Target, the nucleotidyltransferase domain protein from Acididesulfobacillus acetoxydans: MLAFEAEIADITRQIGERFNPEQVYLFGSCAKGWAHSRSDIDLCIIMPTRDKRVLVRDMLLELNYERDVDIVVYTPEEWSKHSQDPSTFANVIRRTGVKLRG

Starting nanobody, numbered sequentially along the chain: QVQLQESGGGLVQAGGSLRLSCAASGRTPSLFSMGWFRQAPGKEREFVAAVYLKYGIPYYADSVKGRFTISRDNAKNTVFLQMNSLKPEDTAVYYCAGGENHLSPTDESYIEYWGKGTQVTVSS

Structure prediction before any mutation:
């Protein structure tokens, strides 16, 4: 059972509706069941973008959320390249995260 | 924008230990990873260890696994490299490395910030 399941489902719905990403993963303490009351929701978004910083800023400004949310973005090309390489953060997310969408 | 400063290098006998420190200053909240590379005379710079700062996930080169431990103190924007069971082949200049990207801290081409280096010499 995911920590903060209703909050996670709601923000994932908003991300799908407003940004239509190819994939979304939950990772970090919420995905591992280690979450406590001050834990962030850590999300990995896979979608095309020319500027990951702008995309993350737009998401954080447009989405409605109460709990702190941290967002990491990979383009589909970056995800394909790095998620299979055990020396990368993308691989950790692929192995230990929870796919929420895509 | 980010400055990295190493400390803790020196001369040690084979089998001994050293602890390196790297303090980050400047726009440090933008750093995603920090780590260590080393360069011995006449050799290419090689990856040693790295850690993803928020998540604490470490990576090590095969040549140092089991002997070196990377750790972090995020409150001080500092990473440490505990080097145990040192060998003469560990002799090198050790460089602190940092990156704002989340791609790969083990690949030198993704490193965005470098320290000036600290000498480690392991005598036999």
């Amino acid at each position: 059972m995911l920590a903060f399941e209703a909050e996670i489902a709601d923000i994932t719905r908003q991300i799908g509706e407003r940004f239509n990403p190819e994939q979304v993963y939950l990772f970090g303490s919420c995905a591992k069941g280690w979450a406590h009351s001050r834990s962030d929701i850590d999300l990995c978004i896979i979608m095309p973008t020319r500027d990951k910083r702008v995309l993350v800023r737009d998401m954080l400004l447009e989405l409605n959320y109460e709990r702190d949310v941290d967002i990491v973005v990979y383009t589909p090309e970056e995800w394909s390249k790095h998620s299979q390489d055990p020396s990368t953060f993308a691989n950790v997310i692929r192995r230990t995260g929870v796919k929420l969408r895509g | 924008q980010v400055q990295l400063q190493e400390s803790g290098g020196g001369l040690v006998q084979a089998g001994g230990s050293l602890r390196l420190s790297c303090a980050a200053s400047g726009r440090t909240p933008s750093l995603f990873s920090m780590g260590w590379f080393r360069q011995a005379p006449g050799k290419e710079r090689e990856f040693v260890a790295a850690v993803y700062l928020k998540y604490g996930i470490p990576y090590y080169a095969d040549s140092v696994k089991g002997r070196f431990t990377i750790s972090r103190d995020n409150a001080k924007n500092t990473v440490f490299l505990q080097m145990n069971s040192l060998k003469p082949e560990d002799t090198a200049v050790y460089y602190c490395a940092g990156g704002e990207n989340h791609l790969s801290p083990t690949d030198e081409s993704y490193i965005e910030y470098w320290g000036k280096g600290t000498q480690v010499t392991v005598s036999s």

None of these binders was made or tested, so every structure and binding effect here is a prediction.

## Step 1: E100D/L103F

E100D/L103F leaves the predicted hold on the target looser than at the start. Binder E100 forms a salt bridge with target R53, and binder L103 rests against target Y74, E78 and H82. A shorter aspartate might struggle to reach R53, but the variant has no reliable pose to confirm that.

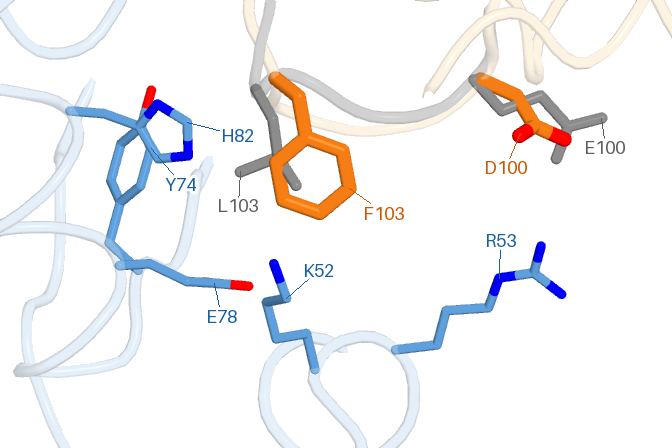
E100D/L103F overlaid on the earlier pose near target R53, Y74, E78 and H82, with old side chains gray, new ones orange and target residues blue. Dashes in these pictures mark polar contacts in a single prediction; the text counts only contacts that most of the models share.

## Step 2: Y52F/I57W

With Y52F/I57W, the modelled interaction is essentially unaffected. Binder F52 still lies against target F89, though it lacks the hydroxyl that hydrogen-bonded to that residue's backbone. Binder W57 covers target F89 and V92 just as isoleucine did. The starting design stays.

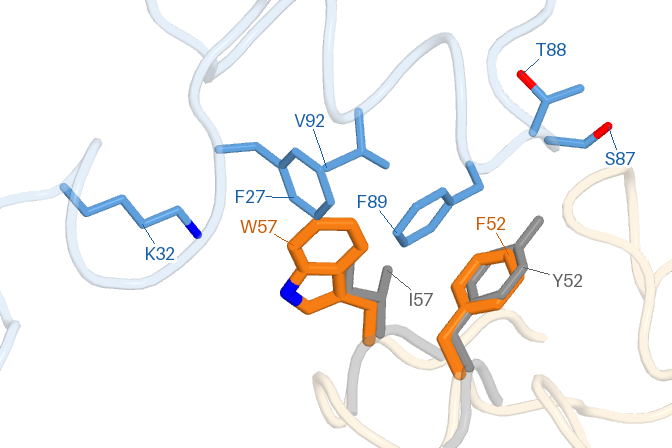
Y52F/I57W beside target T88, F89 and V92.

## Step 3: F32M/P105G

The next change is F32M/P105G, and predicted binding declines sharply. Binder F32, in CDR1, sits against target F89, while binder P105 only grazes target S87. The variant cannot be placed with confidence. Losing an aromatic contact could be responsible, as could making CDR3 more flexible with glycine.

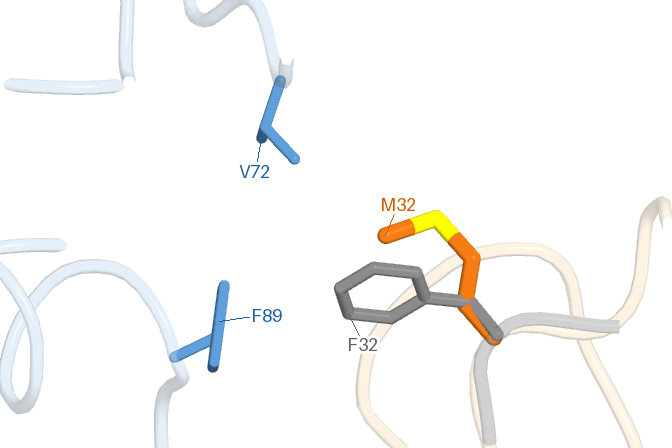
F32M overlaid on the earlier pose, near target V72 and F89.

## Step 4: F32H/T106S

For F32H/T106S, the computed effect on binding is strongly unfavorable, and no trustworthy pose emerges. Histidine keeps a ring but is more polar, which may make it a poor partner for target F89. Binder T106 hardly reaches target S87, although its mutation could still matter.

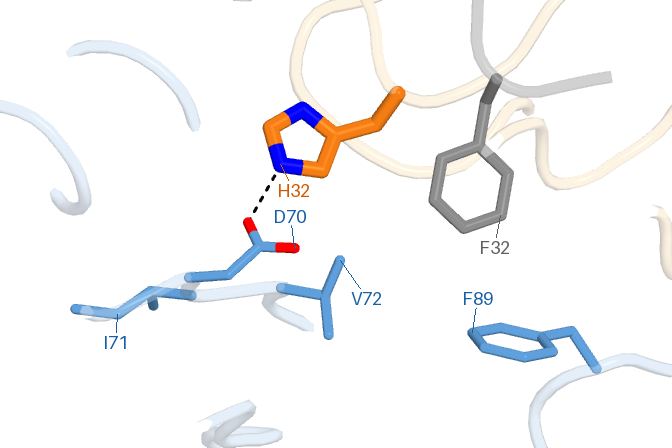
F32H with target D70, V72 and F89.

## Step 5: I57V/Y59E

I57V/Y59E is expected to leave the binder about equally potent. Binder V57 still meets target F89 and V92. Binder Y59 touched target S87 and hydrogen-bonded to the T88 backbone, whereas glutamate lies against target T88 and F89.

The pose also shifts: binder L103 picks up target K52, and binder H102 loses its contacts with target V73 and Y74. The gains and losses may cancel, and the pair is not kept.

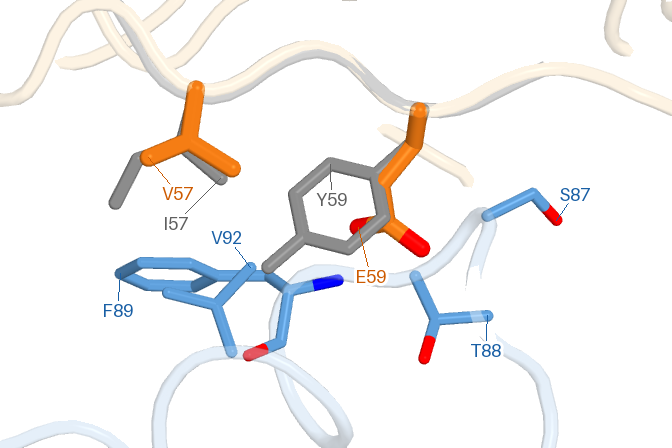
I57V/Y59E near target S87, T88, F89 and V92, with the old binder overlaid on the new pose.

## Step 6: Y52M/H102L

Y52M/H102L loosens the predicted grip. Binder H102 lies on the target strand at V72 and Y74, with hydrogen bonds to the V73 backbone and to Y74. Leucine's side chain cannot hydrogen-bond, and methionine removes the ring facing target F89. Either might hurt, but the new pose is too uncertain to tell.

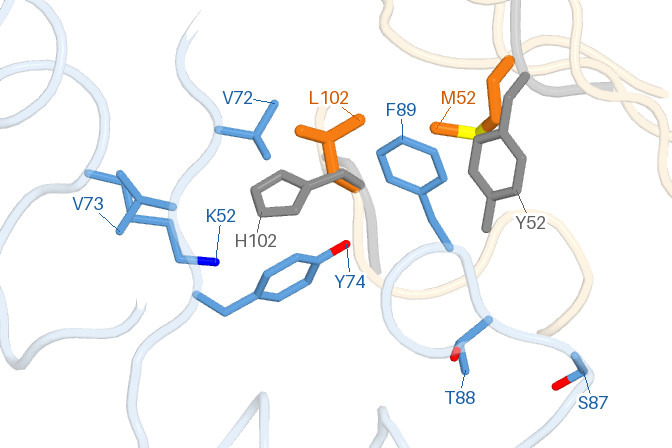
Y52M/H102L with target V72, V73, Y74 and F89.

## Step 7: H102P/L103F

The modelled interaction suffers with H102P/L103F. Proline lacks both histidine's polar ring and a backbone NH, so it could disrupt the hydrogen bonds to target V73 and Y74. Without a dependable pose, there is no telling how phenylalanine fits leucine's spot by target E78 and H82.

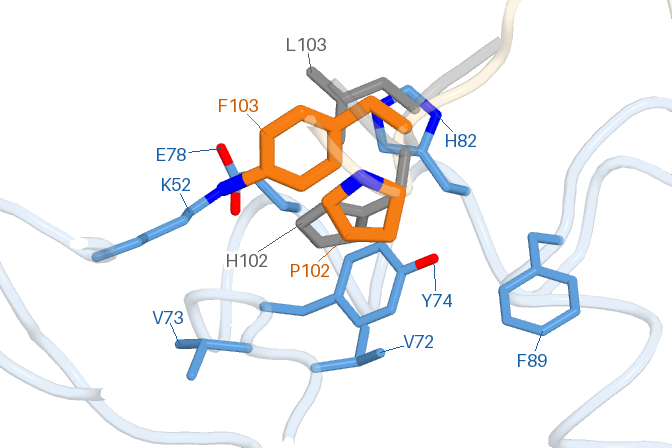
H102P/L103F facing target V73, Y74, E78 and H82.

## Step 8: P105Y/T106A

The binder receives P105Y/T106A, and the result is a predicted decline in binding. Both original residues merely brush target S87, and the variant has no convincing pose, so contacts do not explain this result. An effect on the shape of CDR3 is possible.

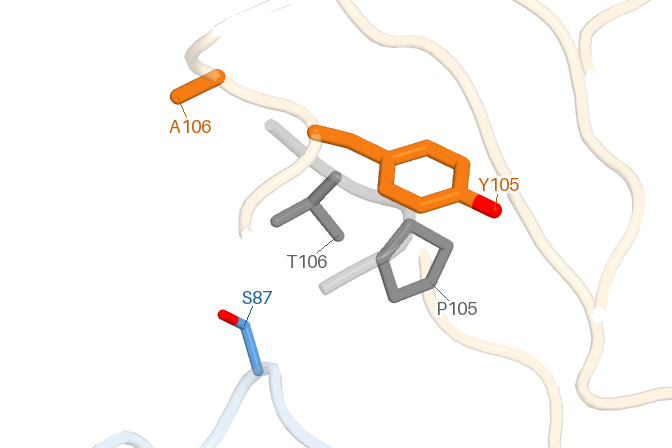
P105Y/T106A overlaid on the earlier pose, next to target S87.

## Step 9: Y52N/Y59W

The prediction for Y52N/Y59W is unfavorable. These CDR2 tyrosines lie along the target's S87 to F89 loop and hydrogen-bond to its backbone. Asparagine offers less nonpolar surface, and tryptophan swaps a hydroxyl for bulk. Either might spoil the fit, though the new contacts are unresolved.

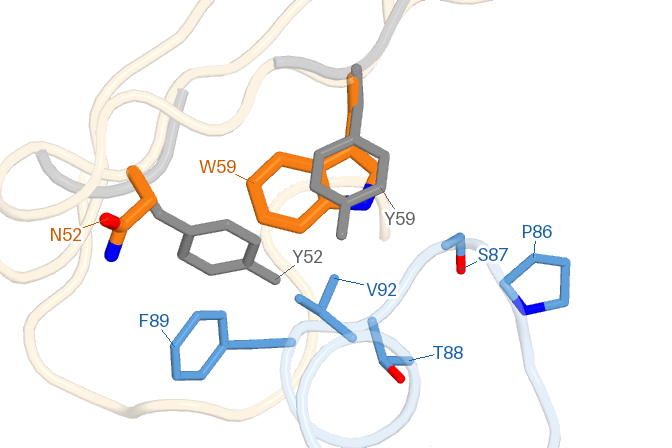
Y52N/Y59W along target S87, T88 and F89.

## Step 10: Y55L/Y110I

Y55L/Y110I is predicted to make the binder far less potent. Binder Y55 nestles against target F27, D42 and F89 and hydrogen-bonds to D42. Binder Y110 leans on target H82 and hydrogen-bonds to target K81. Aliphatic side chains can supply neither bond, a plausible cause, although the variant's placement is uncertain.

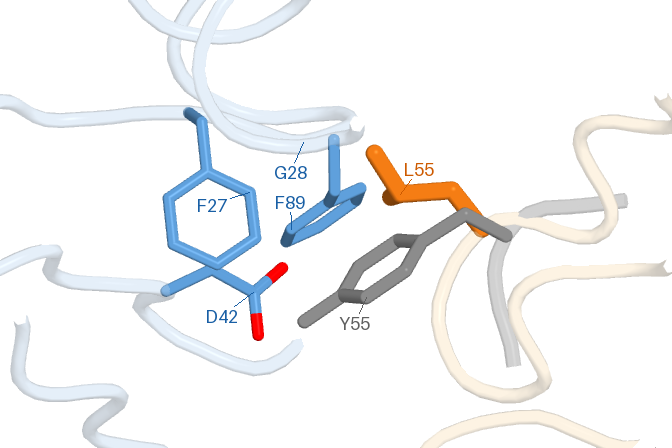
Y55L among target F27, D42 and F89.

## Step 11: F32L/L103F

F32L/L103F leaves the computed hold much looser, with no credible pose. The pair removes a ring beside target F89 and adds one by target Y74, E78 and H82. Like methionine, leucine keeps binder position 32 nonpolar, hinting that hydrophobicity alone is not enough there.

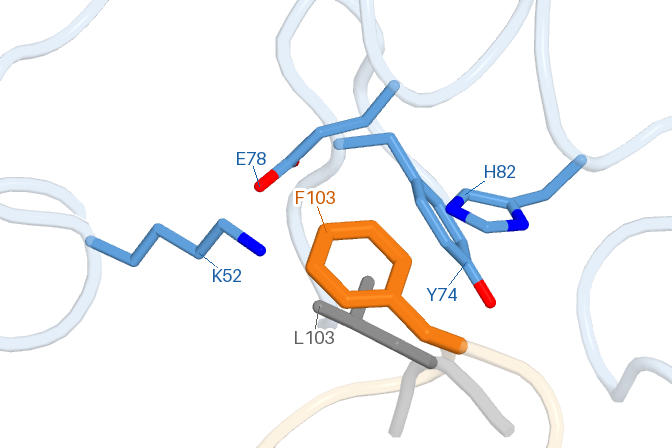
L103F near target Y74, E78 and H82.

## Step 12: F32Y/Y55N

With F32Y/Y55N, the predicted interaction suffers badly, and the binder's position is unclear. Asparagine is probably too small to span target F27, D42 and F89 as binder Y55 does. The added hydroxyl at binder position 32 may also be unwelcome near target F89. The starting design is still the best design so far.

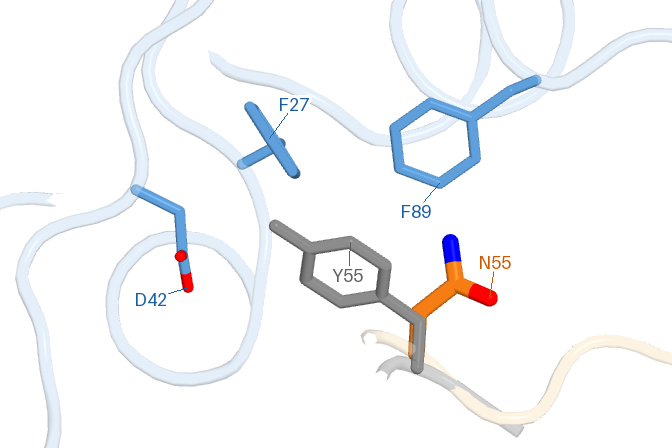
Y55N overlaid on the earlier pose, with target F27, D42 and F89.

## Step 13: Y52F/G99A

The change here is Y52F/G99A, and predicted binding improves. Binder F52 keeps its ring against target F89 and gives up the backbone hydrogen bond, while binder I57 loses touch with target F89. Neither glycine nor alanine at binder position 99 makes a lasting target contact.

The contacts therefore do not explain the gain. Alanine may stiffen CDR3, but it is never tried alone. Both mutations are carried forward.

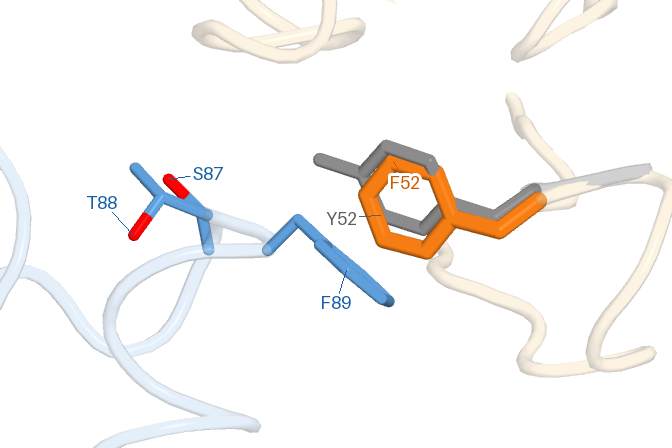
Y52F beside target S87, T88 and F89.

## Step 14: H102S/L103F

Added to that design, H102S/L103F has a strongly favorable computed effect on binding. Binder S102 gives up histidine's packing and its bond to the target V73 backbone, but hydrogen-bonds to target Y74 through both backbone and side chain.

Binder L103 touched only target Y74 in the preceding design. Phenylalanine covers target Y74, E78 and H82, and its backbone hydrogen-bonds to the backbone of target F89. Meanwhile, binder Y110 loses hydrogen bonds to target K81 and H82.

L103F also appeared in the losing pairs of steps 1, 7 and 11, so context seems to matter. Perhaps a small, polar neighbor lets the ring settle. Both mutations are kept.

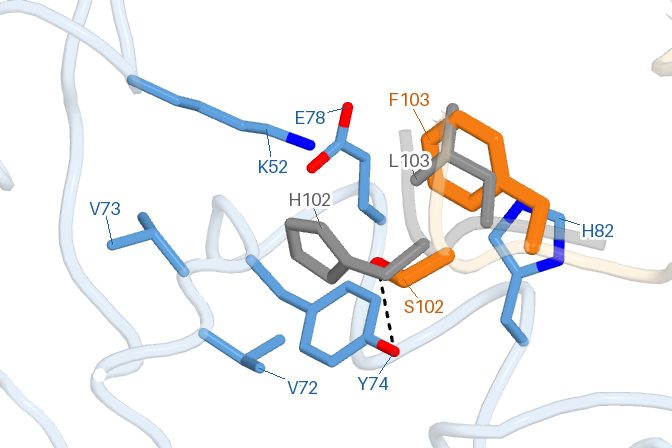
H102S/L103F against target V72, Y74, E78 and H82.

## Step 15: F52Y/E100V

F52Y/E100V is expected to render the binder much less potent than the best design so far. Tyrosine simply restores the starting residue by target F89, whereas valine cannot form the salt bridge to target R53. The lost charge is a natural suspect, but the mutations come together and give no reliable pose.

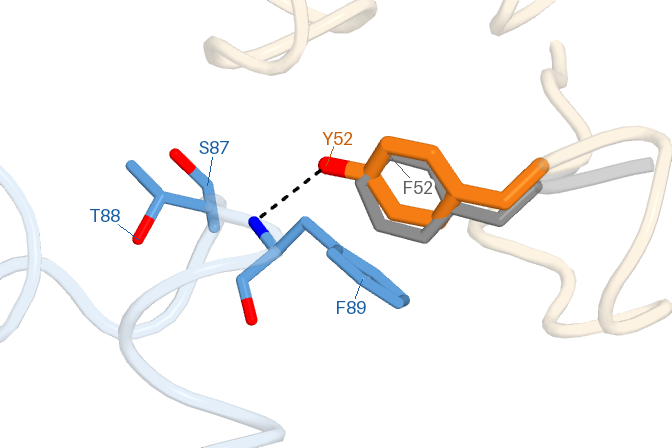
F52Y near target S87, T88 and F89.

## Step 16: Y55W/S102D

Y55W/S102D greatly loosens the modelled hold. Binder W55 still reaches target F27 and F89 but loses target D42, hydrogen bond included. Binder D102 rests on target Y74 and keeps the backbone bond, but not serine's side-chain bond.

Binder F32 also loses a contact it had acquired with target V72, and binder F103 loses its backbone bond to target F89. The larger side chains may be unsettling the surrounding interface.

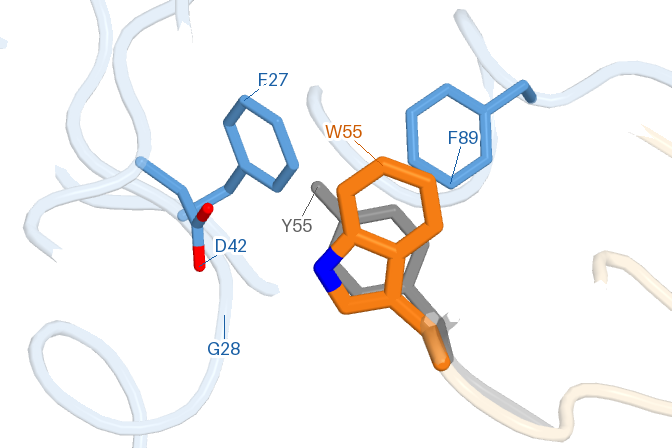
Y55W with target F27, D42 and F89.

## Step 17: S102L/Y110N

The computed interaction suffers heavily with S102L/Y110N. Binder L102 touches target Y74 without serine's hydrogen bonds, and binder N110 no longer holds on to target H82. Binder F32 parts from target V72, while binder F103 loses target Y74 and its bond to target F89. This again suggests that S102 helps seat its neighbor.

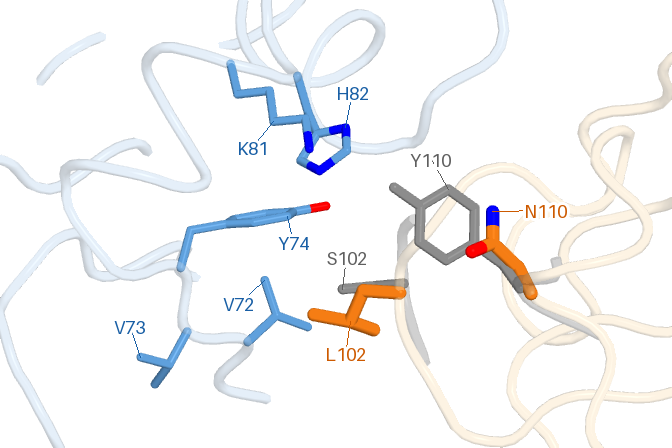
S102L/Y110N near target Y74, K81 and H82.

## Step 18: F103L/T106L

F103L/T106L is introduced, and predicted binding drops steeply. Returning to leucine removes the ring spread over target Y74, E78 and H82, which fits a role for F103. However, the pose is uncertain, and the mutation at binder position 106, on the fringe by target S87, may contribute.

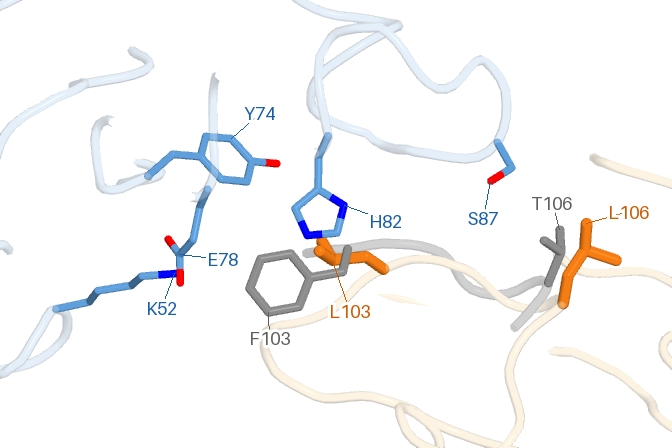
F103L/T106L overlaid on the earlier pose, with target Y74, E78, H82 and S87.

## Step 19: I57F/F103Y

For I57F/F103Y, the predicted effect on binding is unfavorable. Binder F57 meets target V92 as isoleucine did, and binder Y103 keeps phenylalanine's contacts while adding a hydrogen bond to target E78. These contacts do not account for the decline. Stripping water from the hydroxyl may cost more than the bond returns.

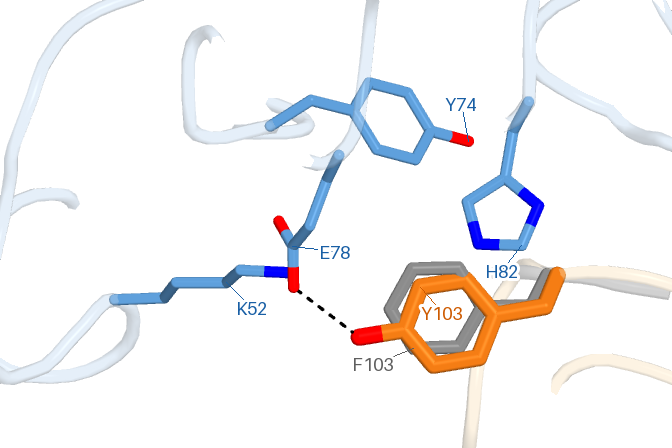
F103Y beside target Y74, E78 and H82.

## The resulting design

The best design overall carries Y52F/G99A/H102S/L103F, from steps 13 and 14. It is predicted to bind far better than the start, with moderate confidence in the modelled interface.

Final sequence: QVQLQESGGGLVQAGGSLRLSCAASGRTPSLFSMGWFRQAPGKEREFVAAVFLKYGIPYYADSVKGRFTISRDNAKNTVFLQMNSLKPEDTAVYYCAGAENSFSPTDESYIEYWGKGTQVTVSS

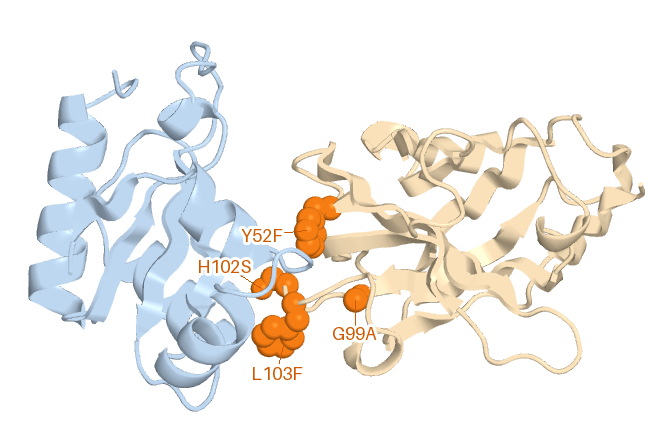
The whole final complex, with the target pale blue, the binder pale orange and the Y52F/G99A/H102S/L103F side chains as orange spheres.

The predictions favor aromatic rings around target F89, supplied by binder F32, F52 and Y55, with Y55 also hydrogen-bonding to target D42. In CDR3 they favor small, polar S102 on target Y74, paired with F103 across target Y74, E78 and H82, in a loop that carries A99.

Complementary charges remain in place: binder E100 pairs with target R53, and binder K54, never mutated, with target D40, D42 and D70. Binder Y59 and S104 meet target S87, and binder Y110 meets target H82. Binder position 57, by target V92, seems to accept some variation in nonpolar size.

The models disfavor pairs that replace binder F32, Y55, E100 or Y110, alter P105 or T106, or put leucine, proline or aspartate at position 102. Since every mutation comes with a partner, treat each single-position preference as an inference.